Student: The target is the ribonuclease P protein component from Alphaproteobacteria: MSLPHLKKRKEFLAANKAPYQARPSVVVQCRARNDETDDMRIGFTATKKTGNAVARNRAKRRMREAARALLPQHGRPGHDYVFIARDATKSCDWQGLLDDVKRALIRLSPKV

The starting design is a nanobody: QVQLVESGGGLVQPGGSLRLSCAASGFTFGDYNMNWVRQPPGKGLEWVSAINGDGRYQYYADSVEGRFTIIRDNDKKMVYLQMTSLKTEDTAVYYCARVPDELGPLLIDNIKPEGQGTQVTVSS

Predicted structure:
């Protein structure tokens, strides 16, 4: 499954007002696009306050790997997902990051 | 001038309840995501809870989910934190803090308090 990336600043800004789940190692935002498309798109944010460029890129890489592992099974069609680094994202246990992402996605996708 | 005034703290036994209040003035209250953060003794600030500008969405740290409830009243420019099932590890100075709504949870680890805070002590 291909997961297109968000590329425009306005797409990230729209997600900032959307529902999110704050887990110890990651924050996950989920925005319904309501644009009649079915793809899931992904974005990654790490502010300068989470570290230098190396640390931010490491955090984004770890979140990207977790998103690709978990969104096919736990994501919602037609939604944008933005993953926001926390201080722990770059260095926490890998299984812990996966668990945090999975729990966030499940909570953002309640059953009808 | 911007003011956030926290109140409602006190001494309580484990299992007890408290309701914290935050009175806001000097800014357009509904344009801000409102947050509670706390500082346990000898530790840094820890994010506790957030509520978005129109109050539709509430968010909680894992450690308090199911025990704490954040509420806002935009007419009175108030934020509340209803705390139940309090534990000794909830002991801290609690602050409310504002973040522009367009920034959302981007600052969750970097929220800066603007008030004096209110002390909550949970002790047997």
């Amino acid at each position: 499954m291909s997961l297109p990336h968000l590329k425009k600043r306005k797409e990230f800004l729209a997600a900032n007002k959307a529902p999110y789940q704050a887990r110890p190692s990651v924050v996950v935002q989920c925005r319904a696009r309501n644009d009649e498309t079915d793809d899931m798109r992904i974005g990654f944010t790490a502010t300068k306050k989470t570290g230098n460029a190396v640390a931010r890129n490491r955090a984004k890489r770890r979140m990207r790997e977790a998103a690709r592992a978990l969104l096919p099974q736990h994501g919602r069609p037609g939604h944008d997902y933005v993953f926001i680094a926390r201080d722990a994202t770059k260095s926490c246990d890998w299984q812990g990051l996966l668990d945090d992402v999975k729990r966030a996605l499940i909570r953002l996708s309640p059953k009808v | 001038q911007v003011q956030l005034v926290e109140s409602g703290g006190g001494l309580v036994q484990p299992g007890g309840s408290l309701r914290l209040s935050c009175a806001a003035s000097g800014f357009t209250f509904g344009d801000y995501n409102m947050n509670w953060v706390r500082q346990p003794p000898g530790k840094g600030l820890e994010w506790v809870s957030a509520i978005n500008g129109d109050g539709r969405y509430q968010y909680y740290a894992d450690s308090v989910e199911g025990r704490f409830t954040i509420i806002r009243d935009n007419d009175k420019k108030m934020v509340y934190l209803q705390m139940t099932s309090l534990k000794t590890e909830d002991t801290a100075v609690y602050y409310c803090a504002r973040v522009p709504d367009e920034l959302g949870p981007l600052l969750i680890d970097n929220i800066k308090p603007e008030g004096q805070g209110t002390q909550v002590t949970v002790s047997s």

How does it sit on the target?

Tutor: All structures and binding effects here are computed predictions, not measurements. Numbering runs sequentially along each chain, without an antibody scheme.

The binder's CDR3 loop lies across the target's β-sheet. Pro105 rests on target Tyr20, Val27, Gln29 and Ile84, Leu106 on target Thr45 and Ile84, and Ile108 on target Val27 and Arg86. In the same loop, Glu102 makes a backbone hydrogen bond to target Asn16, Asp109 pairs with target Arg86, and Asn110 meets target Lys49.

Elsewhere, binder Trp47, Tyr57 and Tyr59 cover a patch formed by target Pro19, Tyr20 and Ala22. Binder Asp62 and Glu65 form salt bridges with target Arg23 and Arg107, respectively.

Student: What does the binder change D109S do?

Tutor: Predicted binding is greatly reduced. Asp109 lies against target Arg86 and Asp87, forming a salt bridge with the first and a hydrogen bond to the backbone of the second, despite their like charges. The mutant has no reliable docked position. Serine is shorter and neutral, so it probably cannot replace that anchor.

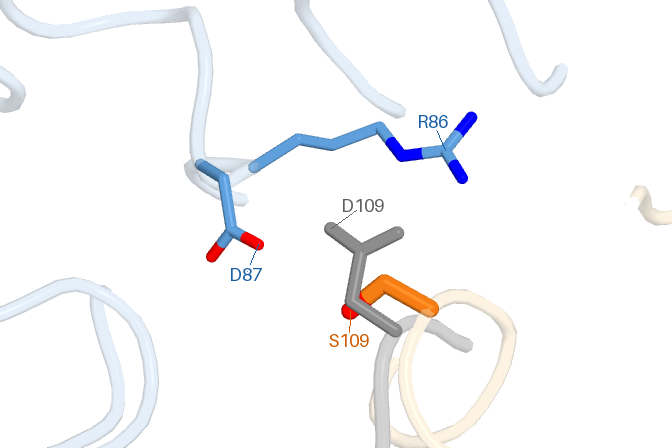
D109S beside target Arg86 and Asp87, with the old side chain gray, the new one orange and target residues blue. These views use one predicted model apiece and draw its polar contacts as dashes; a bond that most other predictions lack is treated as absent in the text.

Student: What about Y59M/D109K?

Tutor: Predicted binding is sharply reduced from the start, with no trustworthy placement. Methionine removes the ring that lay on target Pro19 and Tyr20, while lysine puts a positive charge where aspartate paired with target Arg86. Either could contribute.

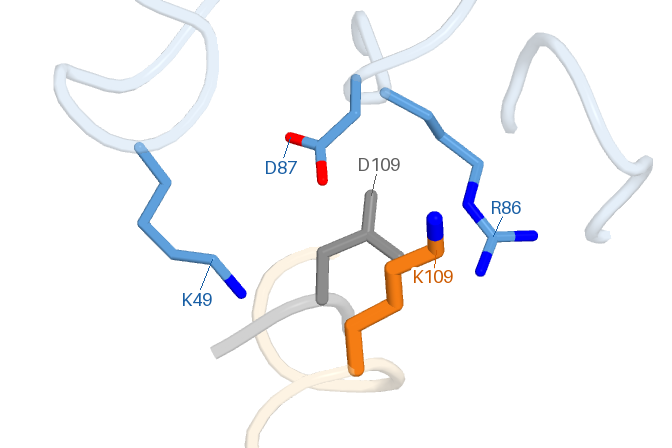
D109K with target Lys49, Arg86 and Asp87.

Student: And Y59L/D109E?

Tutor: This pair also leaves predicted binding much reduced and the docking uncertain. Glutamate keeps the charge but adds a carbon, and leucine lacks tyrosine's flat face for target Pro19 and Tyr20. This mutant cannot separate the two effects.

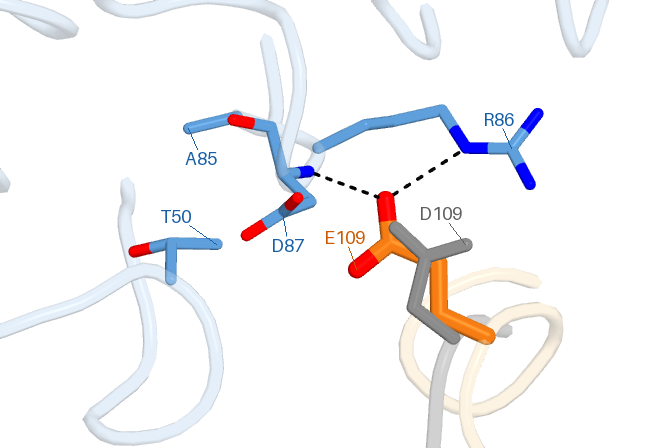
D109E with target Thr50, Ala85, Arg86 and Asp87.

Student: How does L103R fare?

Tutor: Predicted binding is improved, making this the best design so far. Leucine only grazes target Asn16, and so does arginine, so the contacts don't explain the gain. Arg103 is carried forward.

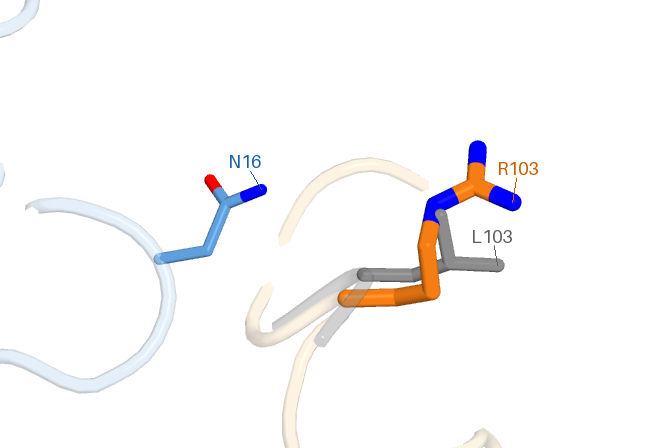
L103R beside target Asn16.

Student: What happens on adding L106V/N110V?

Tutor: Predicted binding is heavily reduced, and no dependable complex emerges. In the best design so far, Leu106 touches target Asn16, Thr45 and Ile84, and Asn110 leans on target Lys49. Valine may be too short at 106, or too branched and nonpolar at 110.

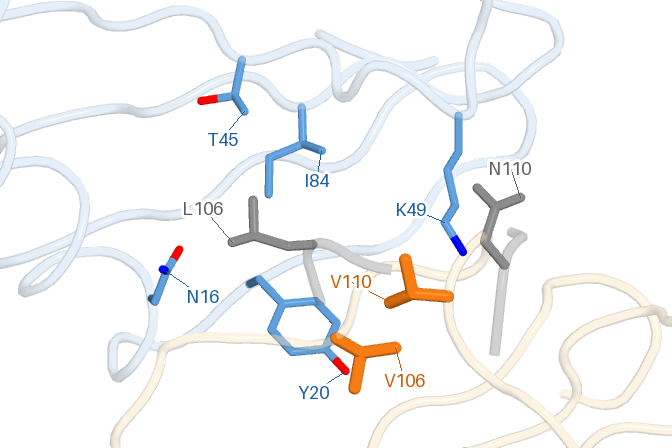
L106V/N110V with target Asn16, Tyr20, Thr45, Lys49 and Ile84.

Student: How about I108L?

Tutor: Predicted binding is essentially unchanged. Isoleucine sits against target Val27 and Arg86, whereas leucine only brushes these and target Tyr20 and Ala22. A similarly sized hydrophobic side chain seems acceptable even with lighter contact. The design keeps Ile108.

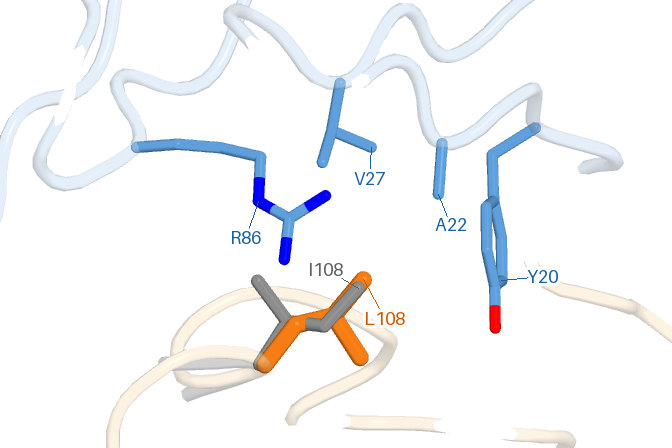
I108L among target Tyr20, Ala22, Val27 and Arg86.

Student: What does I111P do?

Tutor: It leaves predicted binding greatly reduced, without a credible docked arrangement. Binder Ile111 has no lasting contact with the target, so the effect is probably indirect. Proline restricts the backbone and removes an amide hydrogen, which could distort the neighbouring binding loop.

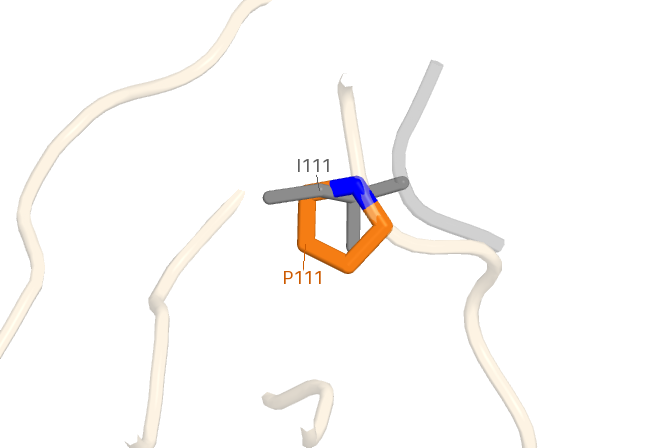
I111P, with no target residue near enough to draw.

Student: And E102D/L106D?

Tutor: Predicted binding is strongly reduced, and the mutant cannot be placed reliably. One change shortens the residue making a backbone hydrogen bond to target Asn16. The other puts a charge where leucine lay against target Asn16, Thr45 and Ile84. Taking a carboxylate out of water without a positive partner is generally costly.

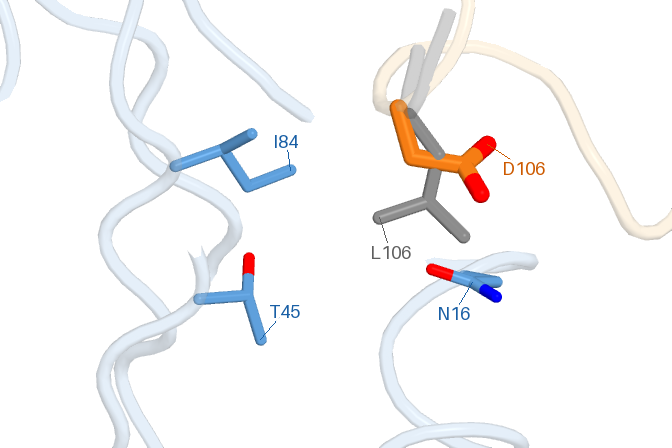
L106D with target Asn16, Thr45 and Ile84.

Student: What about E102D alone?

Tutor: Now predicted binding is improved, and Asp102 joins Arg103 in the best design so far. The backbone hydrogen bond to target Asn16 is present before and after, leaving the gain unexplained by contacts. The result does point to L106D as the damaging half of the previous pair.

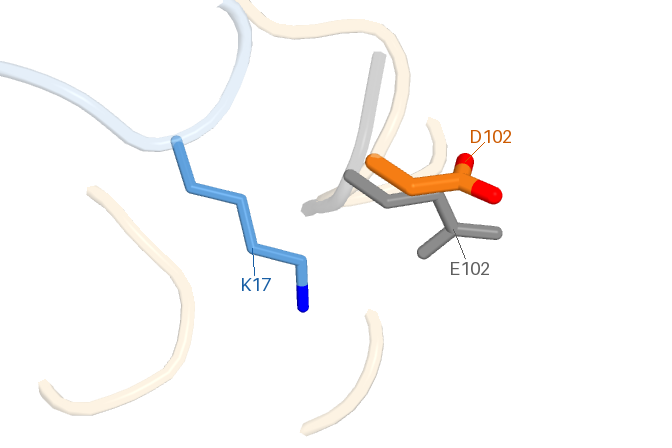
E102D near target Lys17.

Student: How does Y59F/I108E compare with that?

Tutor: Predicted binding is far reduced, with no convincing fit. Phenylalanine keeps the ring that met target Pro19 and Tyr20, losing only the hydroxyl. Glutamate brings charge to where isoleucine touched target Val27 and Arg86. Charge beside the nonpolar valine is a plausible culprit, but neither change is isolated.

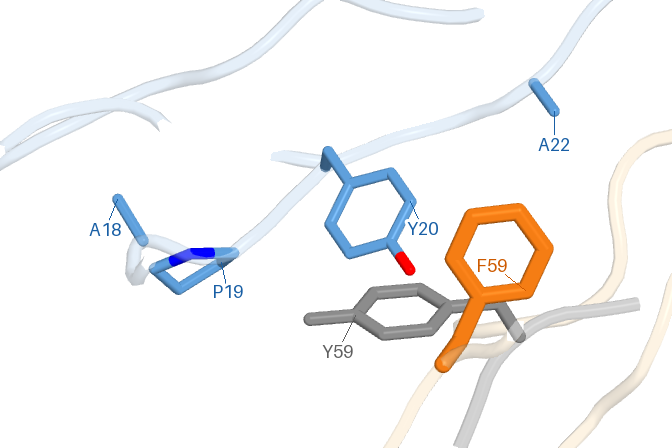
Y59F with target Ala18, Pro19, Tyr20 and Ala22.

Student: And I108E/D109Q?

Tutor: Again predicted binding is greatly reduced and the placement unclear. The negative charge effectively moves one position along the binder. That gives up both the hydrophobic side chain on target Val27 and the aspartate paired with target Arg86, and the relocated acid apparently cannot compensate.

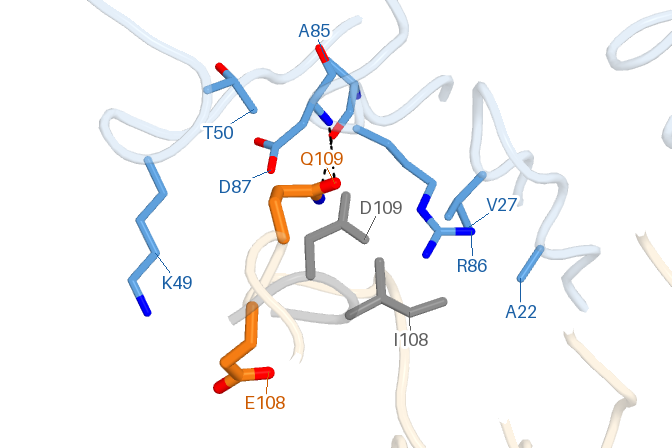
I108E/D109Q with target residues including Val27, Lys49, Arg86 and Asp87.

Student: What comes of N110Q?

Tutor: Predicted binding is sharply reduced. Glutamine keeps asparagine's contact with target Lys49 and adds a hydrogen bond to target Thr47, but binder Pro105 loses touch with target Val27. The longer side chain may shift the loop on the sheet, so an added hydrogen bond need not be a net gain.

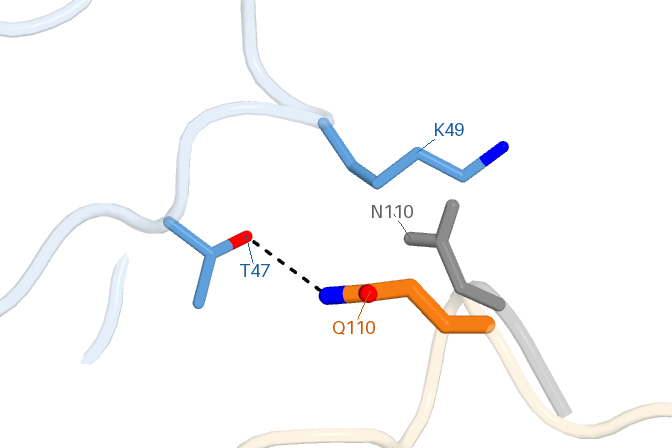
N110Q beside target Thr47 and Lys49.

Student: What does D109E do by itself?

Tutor: Even alone, it leaves predicted binding greatly reduced, with no reliable complex. Charge is therefore not enough. Aspartate's length probably lets it reach both the side chain of target Arg86 and the backbone of target Asp87.

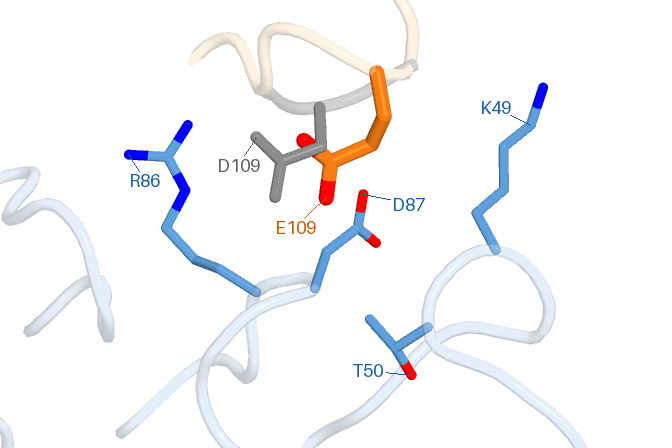
D109E with target Lys49, Thr50, Arg86 and Asp87.

Student: And D109R?

Tutor: Predicted binding is severely reduced, and the docking is unresolved. A long, positive side chain replaces the acidic partner of target Arg86. Repulsion and bulk may both matter, consistent with a site that needs a short acid.

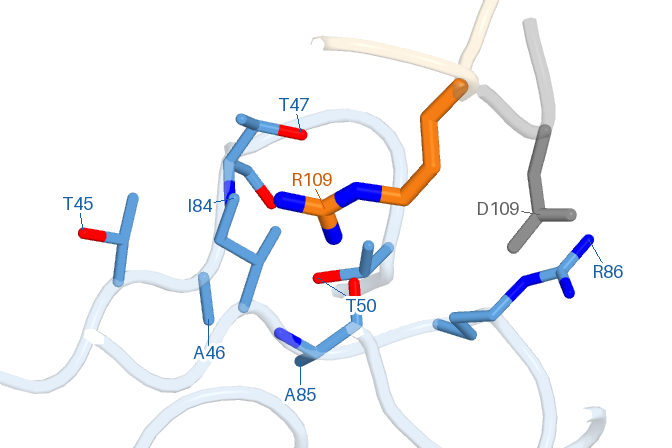
D109R with target residues including Thr45, Thr47, Ile84 and Arg86.

Student: How does D101E/L106Q fare?

Tutor: Predicted binding is improved, and both changes enter the best design so far. Gln106 keeps leucine's packing against target Thr45 and Ile84 while adding hydrogen bonds to target Asn16 and Thr45. Binder residue 101 only skims target Asn16 and Lys17 in either form. Elsewhere, binder Tyr57 leaves target Pro19, and binder Lys112 is no longer near the like-charged target Lys49.

Glutamine plausibly suits this partly polar patch because it reaches further than valine and lacks aspartate's charge. Still, the gain belongs to the pair, since neither change appears alone.

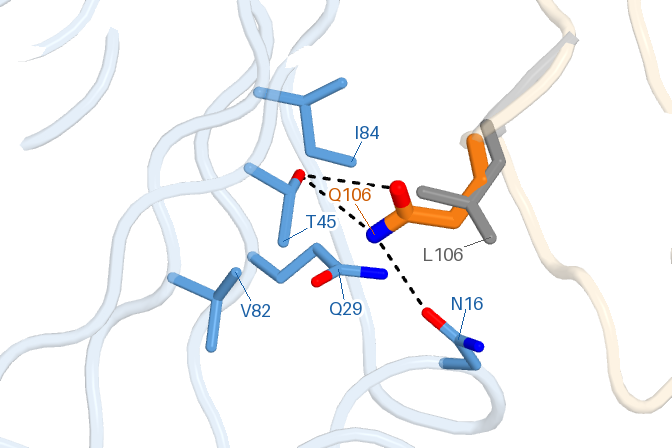
L106Q with target Asn16, Gln29, Thr45, Val82 and Ile84.

Student: What about E101Y/N110E?

Tutor: Predicted binding is much reduced. Tyr101 settles against target Lys17, which glutamate hardly reached. Glu110 retains the contact with target Lys49 and adds packing and a hydrogen bond to target Thr47, while binder Tyr57 regains target Pro19. These added contacts don't explain the loss, though N110Q also lengthens residue 110, reaches target Thr47 and fares poorly.

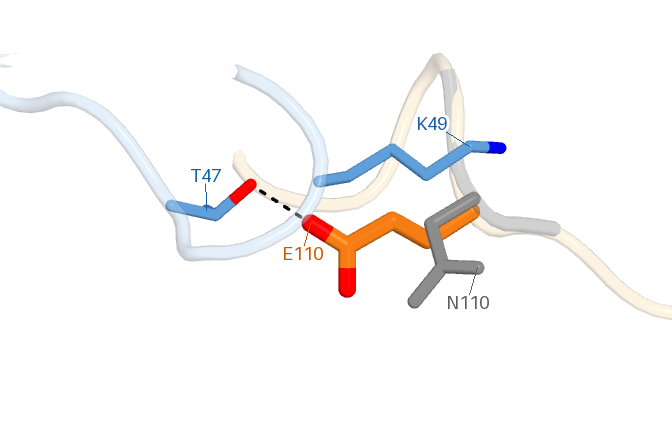
N110E beside target Thr47 and Lys49.

Student: And D102S/G104D?

Tutor: Predicted binding is greatly reduced, with no dependable placement. Asp102 makes the backbone hydrogen bond to target Asn16, which Gly104 only just touches. Serine removes a charge, and aspartate adds a side chain where the loop may need glycine's small size or flexibility. Either could be responsible.

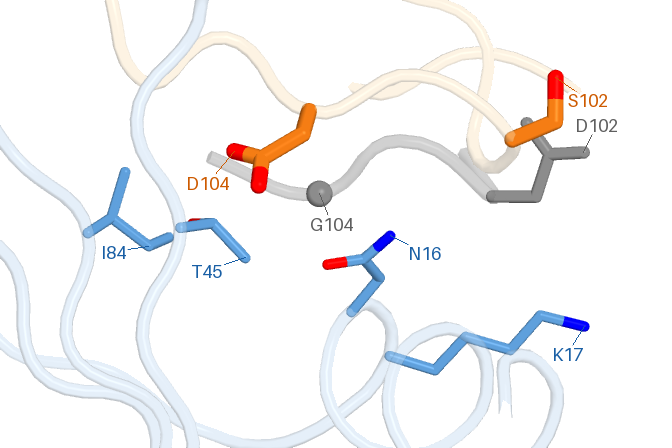
D102S/G104D with target Asn16, Lys17, Thr45 and Ile84.

Student: Which design is best overall?

Tutor: The one carrying D101E/E102D/L103R/L106Q. Its predicted binding is greatly improved over the start, and its interface is modelled with confidence.

Its sequence is: QVQLVESGGGLVQPGGSLRLSCAASGFTFGDYNMNWVRQPPGKGLEWVSAINGDGRYQYYADSVEGRFTIIRDNDKKMVYLQMTSLKTEDTAVYYCARVPEDRGPQLIDNIKPEGQGTQVTVSS

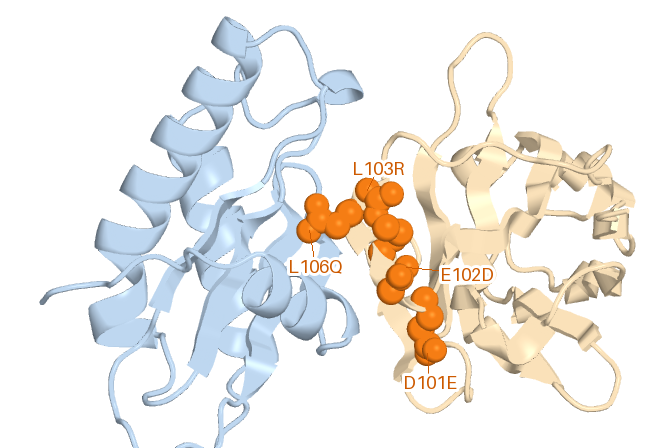
The final complex, with the target pale blue, the binder pale orange and side chains that differ from the start as orange spheres.

Student: So what does this target want from a binder?

Tutor: The predictions favor a loop that fits closely across the sheet. The clearest preference is aspartate at binder position 109, engaging target Arg86 and the backbone of target Asp87. Position 108 suits a hydrophobic isoleucine or leucine near target Val27. Position 106 suits a neutral side chain that reaches target Thr45 and Ile84, with glutamine also offering hydrogen bonds. The compact asparagine is favored at 110, and Asp102 and Arg103 help for reasons the contacts don't reveal.

Binder Pro105, Trp47 and Tyr59 supply further packing, and Asp62 and Glu65 pair with target arginines, though none of these is varied on its own.

The predictions argue against replacing binder Asp109, even with glutamate, and against aspartate at 106, a longer side chain at 110 or proline at 111. Charge at 108 and replacing Gly104 also look risky, although that evidence comes only from paired changes.